The binder covers a patch of a PD(D/E)XK endonuclease domain-containing protein where strands and a short loop meet an acidic helix. Exposed hydrophobic side chains lie between the helix's glutamates and a pair of basic residues.

Target sequence: MSDDESADDKHFLHSSFREKLLEHLLVAELLKRNWLEHSCDLEIAKPEVDSKGYDLIAEKGGIVRHIQLKSTKRGGNASSQNIHIALAAKPSGCVIWLEFDEHSLELGPFRFLGASLGEKLPKIDHFPVAKHTKANAEGKKSERPQLRRVSKSQFDVIYSIEELYEVLFG

Starting antibody Fv: VH: EVQLVQSGAEVKKPGASVKVSCKASGYNITSSYMYWVRQAPGQGLEWIGEIRPSNGKTNFNEKFKSRATLTVDTSTSTAYLELSSLRSEDTAVYYCARSPYRSYWGQGTLVTVSS VL: DIQMTQSPSSLSASVGDRVTITCKASQNVDDFLAWFQQKPGKAPKGLIRSANKLQSGVPSRFSGSGSGTDFTLTISSLQPEDFATYYCQQFYSYPRTFGQGTKVEIK

Backbone model:
Amino acid sequence: MSDDESADDKHFLHSSFREKLLEHLLVAELLKRNWLEHSCDLEIAKPEVDSKGYDLIAEKGGIVRHIQLKSTKRGGNASSQNIHIALAAKPSGCVIWLEFDEHSLELGPFRFLGASLGEKLPKIDHFPVAKHTKANAEGKKSERPQLRRVSKSQFDVIYSIEELYEVLFG
Amino acid sequence: EVQLVQSGAEVKKPGASVKVSCKASGYNITSSYMYWVRQAPGQGLEWIGEIRPSNGKTNFNEKFKSRATLTVDTSTSTAYLELSSLRSEDTAVYYCARSPYRSYWGQGTLVTVSS
Amino acid sequence: DIQMTQSPSSLSASVGDRVTITCKASQNVDDFLAWFQQKPGKAPKGLIRSANKLQSGVPSRFSGSGSGTDFTLTISSLQPEDFATYYCQQFYSYPRTFGQGTKVEIK
């Protein structure tokens, strides 16, 4: 599966690299917490192809999280994130919007959107449809019908990786 | 049910030290940071510092940094605040509090410093 | 240090009134703001986290709003048990700082 957004990857090359880096850092922090509590049972999977609605699957003790990952630098001006509507159909689907220090890449705080353990994310279809960032030749921005613009106020702030881990897995 | 139970009231002379305990139950003490706040009689709330129980890292209000020590004993699920070189202006109720994500406060410990 | 300034310092209101308390940060604190209630002789109790999320067990008459520097706690219909002092606290940077408090008295 590929769409017109994949064809434009050259325009976002540095942001794609940084997003993957931050993804690995988050996974490392979760695995480290799992190691330090002596459970050693956290499993992480990534889709082989672009999937709709998530970047990671994480499983611990029978709890499966489908995680869409978003990131902004600490102190950035982002007021919303574009969330894929298919995430609500996944087991315990959730969004982690992490902040990072642009110099050290230290992670945190985090913004979380998700339901309780084992519950599906409520549908987000009622939020505004997201639009492409580029305008066409007529100055109009086309819609991205699988994405919804979800405001920062819908997320819950989590101050540490330890708290985020507990929210994700219990 | 989450509980943070603090040690009892203390009366100290100027120059002494005090160690206030805060025992956590109903949750894993390493799952969130814990901070300490004091309230002088008739006054507002003043943040002293915080500790990450998972690794012992601390951050302090500069006002207290030279005199305050925060520790956690994870085997007893108990956090400690130690304040040294006490002065009469250190007379206050001292609280432990869980991070604001899942907020909970201990009942408070009155520390009285008088000659 | 980020200074948190609450307004008003105190207020008197009747049961059933809508009460609004504001908290202004000297610098951007984004949505890293919490509200606490403290009744006389008691420990503070968390009301609001993340500027606008109710803590578990807090009555729905309480709500929070704002981001950046300007924040509001609202009690939609004041009850006798709401007579207390209210504090905001920022968790954006160190040191963590509180507002000076707002005392709500019931007439």

All structures and effects on binding described here are computed predictions, not measurements. Numbering is sequential along each chain, and binder residues are marked VH or VL. Each mutant is made from and compared with the reference, the best design so far, and its replacements are dropped unless it becomes the new reference.

## Mutant 1

Q: VL K53 in CDR-L2 hydrogen-bonds to the backbone of target S153 and Q154 and rests against D156. What does K53->L do?

A: It is predicted to be strongly deleterious, with no reliable binding pose. Leucine's side chain cannot donate hydrogen bonds or complement the aspartate's charge, which may explain the loss.

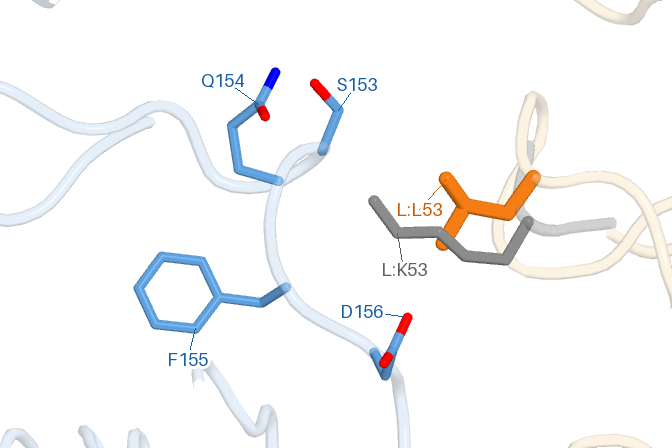
VL K53->L near target S153, Q154, F155 and D156, with the old side chain gray, the new one orange and target residues blue. The close-ups each come from a single predicted structure, whose polar contacts are dashed; the description keeps to bonds found in a majority of the models.

## Mutant 2

Q: VH Y33 lies against target Y159, framework VL R49 forms a salt bridge with target D156, and VL Y92 grazes target G75. How do VH Y33->D, VL R49->S and VL Y92->H fare together?

A: The mutant ranks far lower, and its placement is uncertain. Losing aromatic packing and a charge pair could both matter.

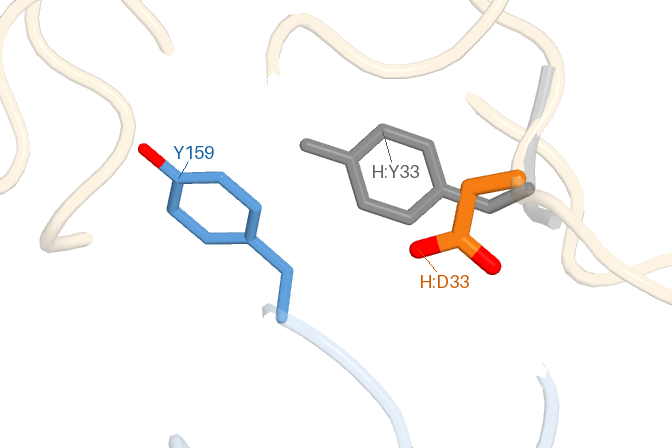
VH Y33->D, overlaid on the reference pose, beside target Y159.

## Mutant 3

Q: VH S99 in CDR-H3 hydrogen-bonds to target E163. What follows from S99->G?

A: It is expected to hurt badly. No dependable complex emerges, perhaps because glycine makes the loop too flexible to hold its shape.

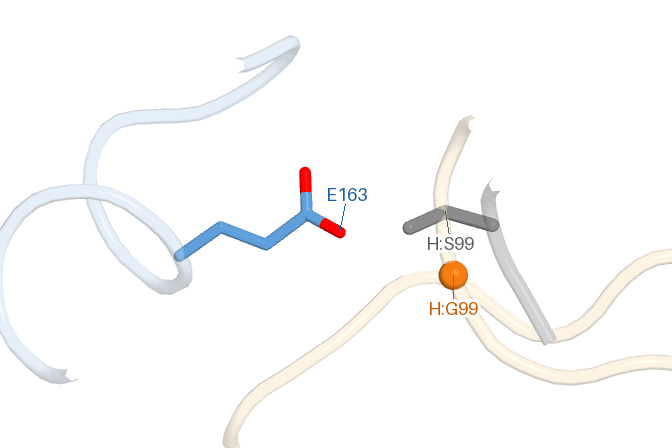
VH S99->G, overlaid on the reference pose, beside target E163.

## Mutant 4

Q: VH S32 touches target E163, VH S54 hydrogen-bonds to target E162, and VH R98 pairs with target E166. What about VH S32->D, S54->E and R98->E?

A: The set is predicted to be very harmful, leaving the pose unresolved. Three new carboxylates facing an acidic helix probably repel it.

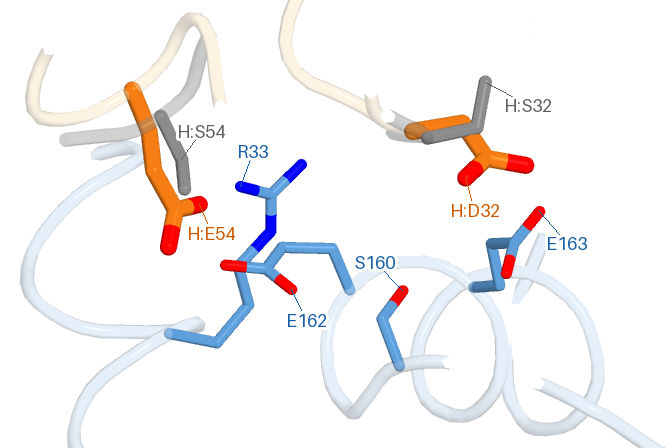
VH S54->E and S32->D on the reference pose, with target R33, S160, E162 and E163.

## Mutant 5

Q: VH Y33 and P100 contact target Y159, while VH Y101 lies against target D156, I158 and V167. What comes of VH Y33->K, P100->Y and Y101->F?

A: This combination ranks much lower and lacks a convincing pose. Altered packing or loss of proline's rigidity could be responsible, but the effects cannot be separated.

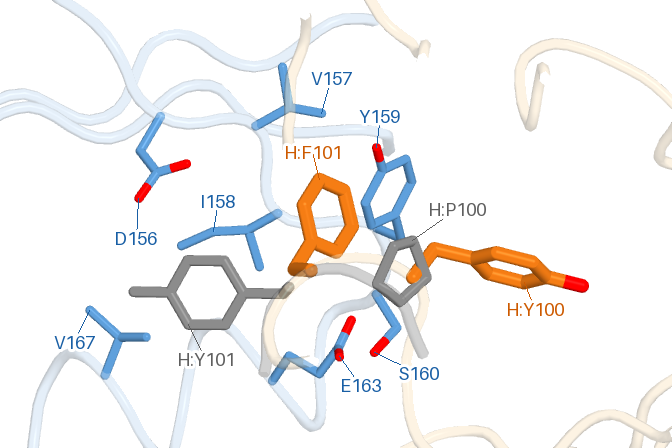
VH Y101->F and P100->Y on the reference pose, with target D156 through S160, E163 and V167.

## Mutant 6

Q: VL K53 reaches the backbone of target S153 and Q154, next to D156. How does K53->W compare?

A: Tryptophan is expected to hurt greatly, and the binder is not placed with confidence. Together with the leucine result, this suggests the site prefers a flexible, charged donor to hydrophobic bulk.

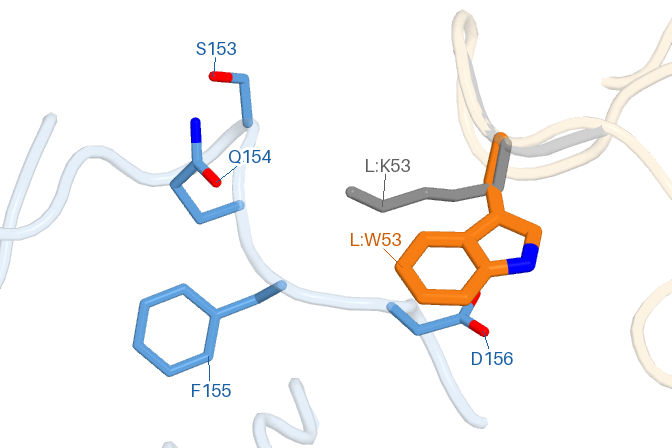
VL K53->W on the reference pose, with target S153 through D156.

## Mutant 7

Q: VL F91 in CDR-L3 sits against target Y159. What is the effect of F91->L?

A: It is predicted to be beneficial, and this mutant becomes the reference. Leucine keeps the contact with target Y159, while VH Y33 and P100 lose theirs. VH Y33 now meets target S160, and VH S31 loses its hydrogen bond to target E166. A smaller hydrophobic side chain may fit more easily, though the contacts do not clearly explain the gain.

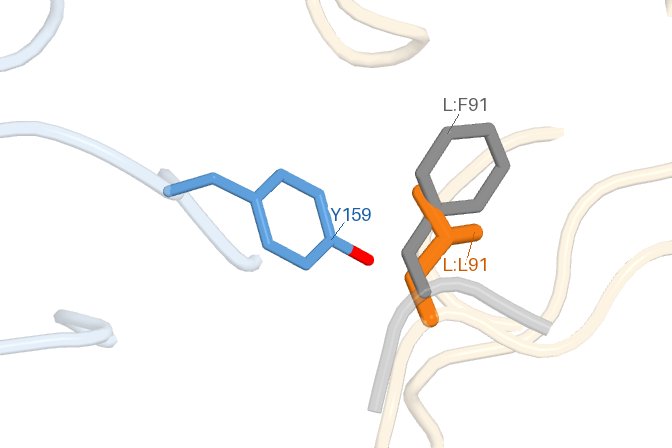
VL F91->L beside target Y159.

## Mutant 8

Q: VL D31 in CDR-L1 forms a salt bridge with target R111 and touches K152. What does D31->R do?

A: The reversal is predicted to be highly deleterious, with no trustworthy pose. It likely turns attraction to this basic patch into repulsion.

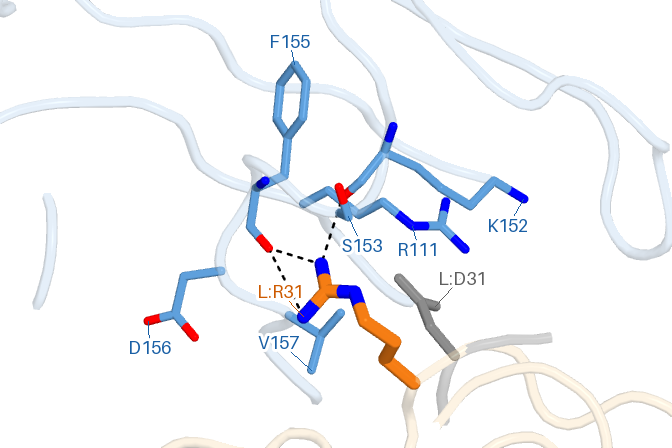
VL D31->R with target R111, K152, S153, F155, D156 and V157.

## Mutant 9

Q: VH S31 hydrogen-bonds to target R33 and the E163 backbone. VL D30 pairs with target R111 and K152, near E99, and VL S50 hydrogen-bonds to target D156 and the V157 backbone. How do VH S31->G, VL D30->I and VL S50->D fare?

A: They rank far lower, and the docking is uncertain. Plausible causes include the lost salt bridges and a new negative charge beside target D156.

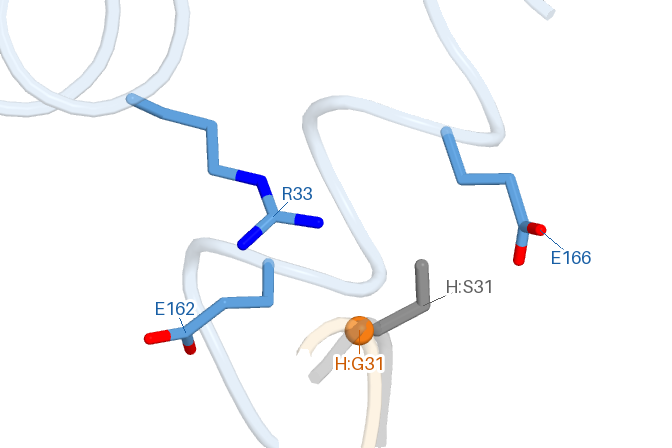
VH S31->G on the reference pose, with target R33, E162 and E166.

## Mutant 10

Q: VH S32 in CDR-H1 rests against target E163. What happens with S32->A?

A: It is predicted to be neutral, so the reference stands. Alanine only brushes target E163, and the serine hydroxyl appears dispensable.

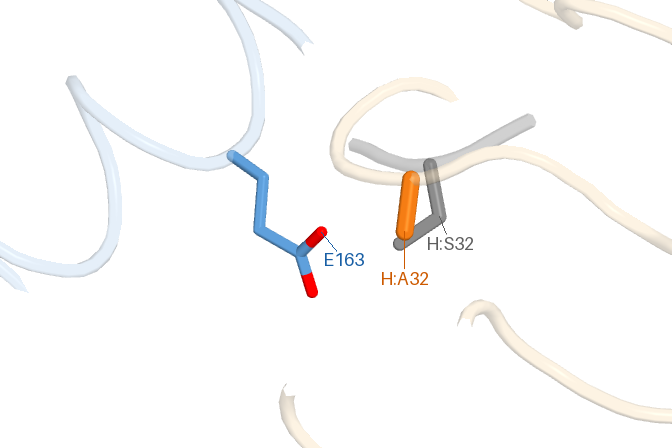
VH S32->A beside target E163.

## Mutant 11

Q: VH S32 contacts target E163, and VL R49 pairs with target D156. VL K53 now hydrogen-bonds to the backbone of target S153 and F155. What of VH S32->R, VL R49->H and VL K53->R?

A: Together they are expected to hurt severely, and no clear pose results. Mostly uncharged histidine probably gives up the salt bridge, and either new arginine might crowd its site.

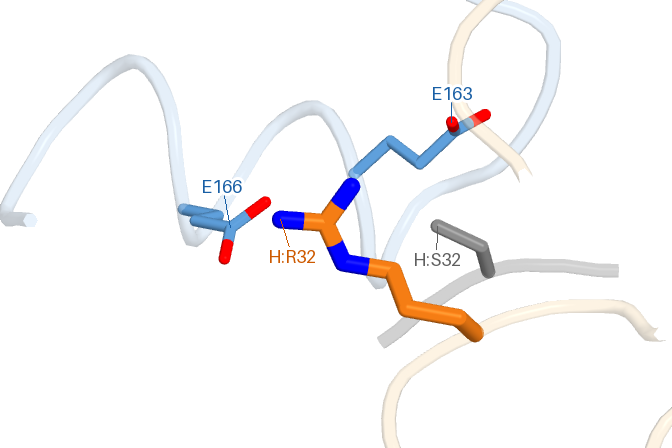
VH S32->R on the reference pose, with target E163 and E166.

## Mutant 12

Q: VH S99 still hydrogen-bonds to target E163. How does S99->D fare?

A: Aspartate is predicted to be very harmful. The complex cannot be modelled reliably, plausibly because the two carboxylates repel.

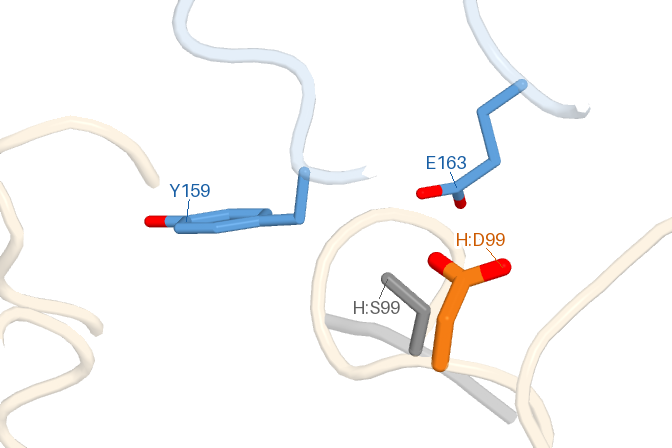
VH S99->D on the reference pose, with target Y159 and E163.

## Mutant 13

Q: VH Y101 in CDR-H3 spans target D156, I158 and V167. What does Y101->V change?

A: The mutant ranks much lower. Valine touches target Y159 and E163 instead, and seems too short to cover the surface that the ring occupies.

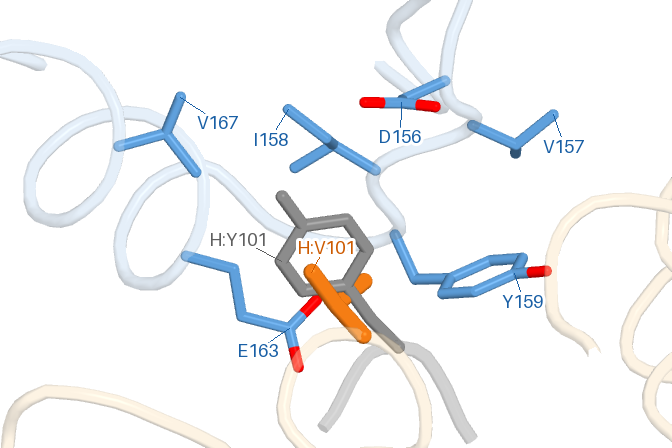
VH Y101->V with target D156 through Y159, E163 and V167.

## Mutant 14

Q: VH S32 and S99 contact target E163, and VH R102 forms a salt bridge with target E166. What results from VH S32->A, S99->I and R102->K?

A: The trio is expected to help, and it joins VL L91 in the new reference. VH A32 and K102 only skim the target, and VH I99 makes no consistent contact. However, VH R98 gains a salt bridge with target E163, and VH P100 returns to target Y159. The benefit may come indirectly from a reshaped CDR-H3, though no single replacement can take the credit.

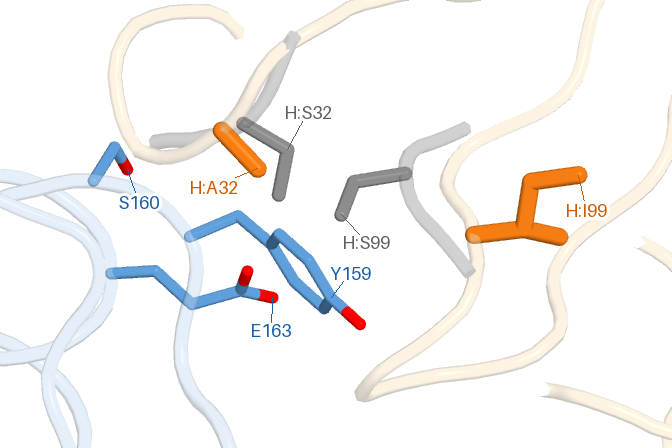
VH S32->A and S99->I with target Y159, S160 and E163.

## Mutant 15

Q: VH K57 grazes target E106, VH P100 meets target Y159, and VL F32 covers target P109, R111, V157 and Y159. How do VH K57->H, VH P100->F and VL F32->Y compare?

A: They rank lower. VH H57 has no lasting contact, VH F100 stays on target Y159, and VL Y32 keeps its packing while adding hydrogen bonds to target E99 and R111. These contacts leave the decline unexplained.

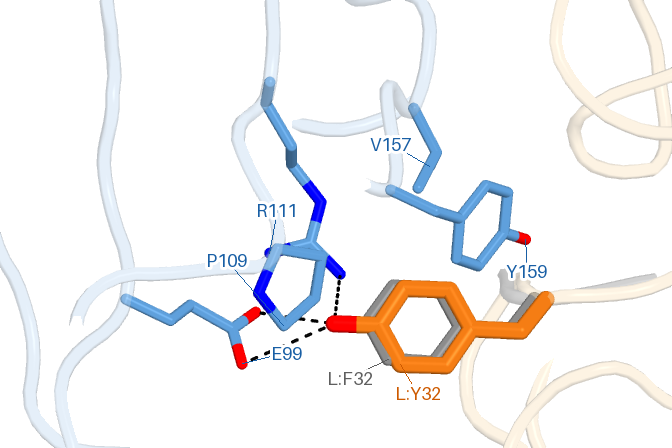
VL F32->Y with target E99, P109, R111, V157 and Y159.

## Mutant 16

Q: VH R52 pairs with target E162, and VH Y101 covers target D156, I158, E163 and V167. VL K53 hydrogen-bonds to the target S153 backbone and touches F155 and D156. What follows from VH R52->M, VH Y101->I and VL K53->W?

A: The set is predicted to be strongly deleterious. VH M52 touches target E162 without a charge pair, VH I101 reaches only target I158 and E163, and VL W53 lies along target Q154 through D156 without the hydrogen bond. VH R98 also loses its bridge to target E163. Nonpolar contact apparently cannot make up for these losses.

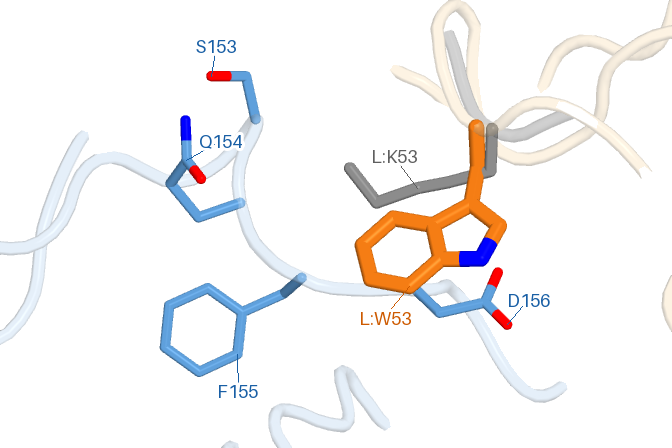
VL K53->W with target S153 through D156.

## Mutant 17

Q: VL F32 in CDR-L1 lies across target P109, R111, V157 and Y159. What does F32->L do?

A: It is predicted to be harmless but no better, so the reference stays. Leucine retains only target V157 and Y159, while VL K53 gains a hydrogen bond to the target Q154 backbone. The remaining hydrophobic contact may be enough.

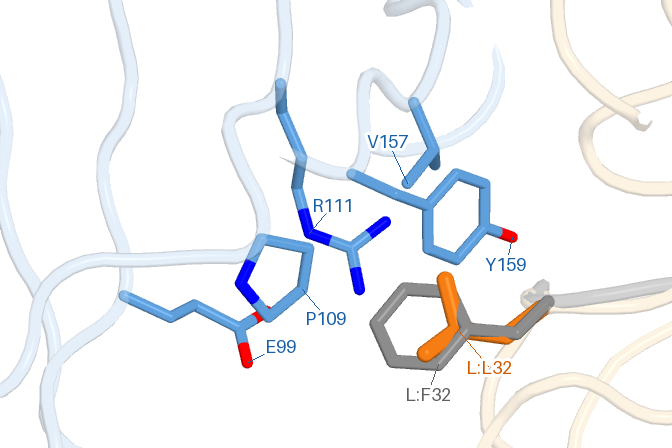
VL F32->L with target E99, P109, R111, V157 and Y159.

## What this target wants

The best design is mutant 14, which carries VL F91->L with VH S32->A, S99->I and R102->K. It ranks far higher than the start, and its interface is predicted with confidence.

Final sequence: VH: EVQLVQSGAEVKKPGASVKVSCKASGYNITSAYMYWVRQAPGQGLEWIGEIRPSNGKTNFNEKFKSRATLTVDTSTSTAYLELSSLRSEDTAVYYCARIPYKSYWGQGTLVTVSS VL: DIQMTQSPSSLSASVGDRVTITCKASQNVDDFLAWFQQKPGKAPKGLIRSANKLQSGVPSRFSGSGSGTDFTLTISSLQPEDFATYYCQQLYSYPRTFGQGTKVEIK

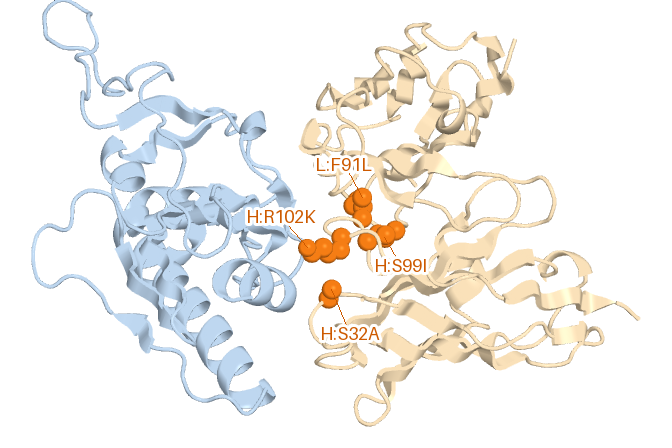
The final complex, with the target pale blue, the binder pale orange and side chains that differ from the start as orange spheres.

The predictions favor a hydrophobic center surrounded by matched charges. In the center, they favor a large ring at VH Y101 over target I158 and V167, leucine at VL 91 against target Y159, and either phenylalanine or leucine at VL 32. Around it, basic VH R52 and R98 meet target E162, E163 and E166, while acidic VL D30 and D31 face target R111 and K152. VL R49, S50 and K53 supply positive charge or hydrogen bonds around target D156, though of these three only VL K53 is tested alone.

Isoleucine at VH 99 is favored in company with VH A32 and K102, so a hydrogen bond there appears optional. The predictions argue against glycine or aspartate at VH 99, added acids facing the acidic helix, arginine at VL 31, hydrophobic side chains at VL 53, and shrinking VH Y101 to valine.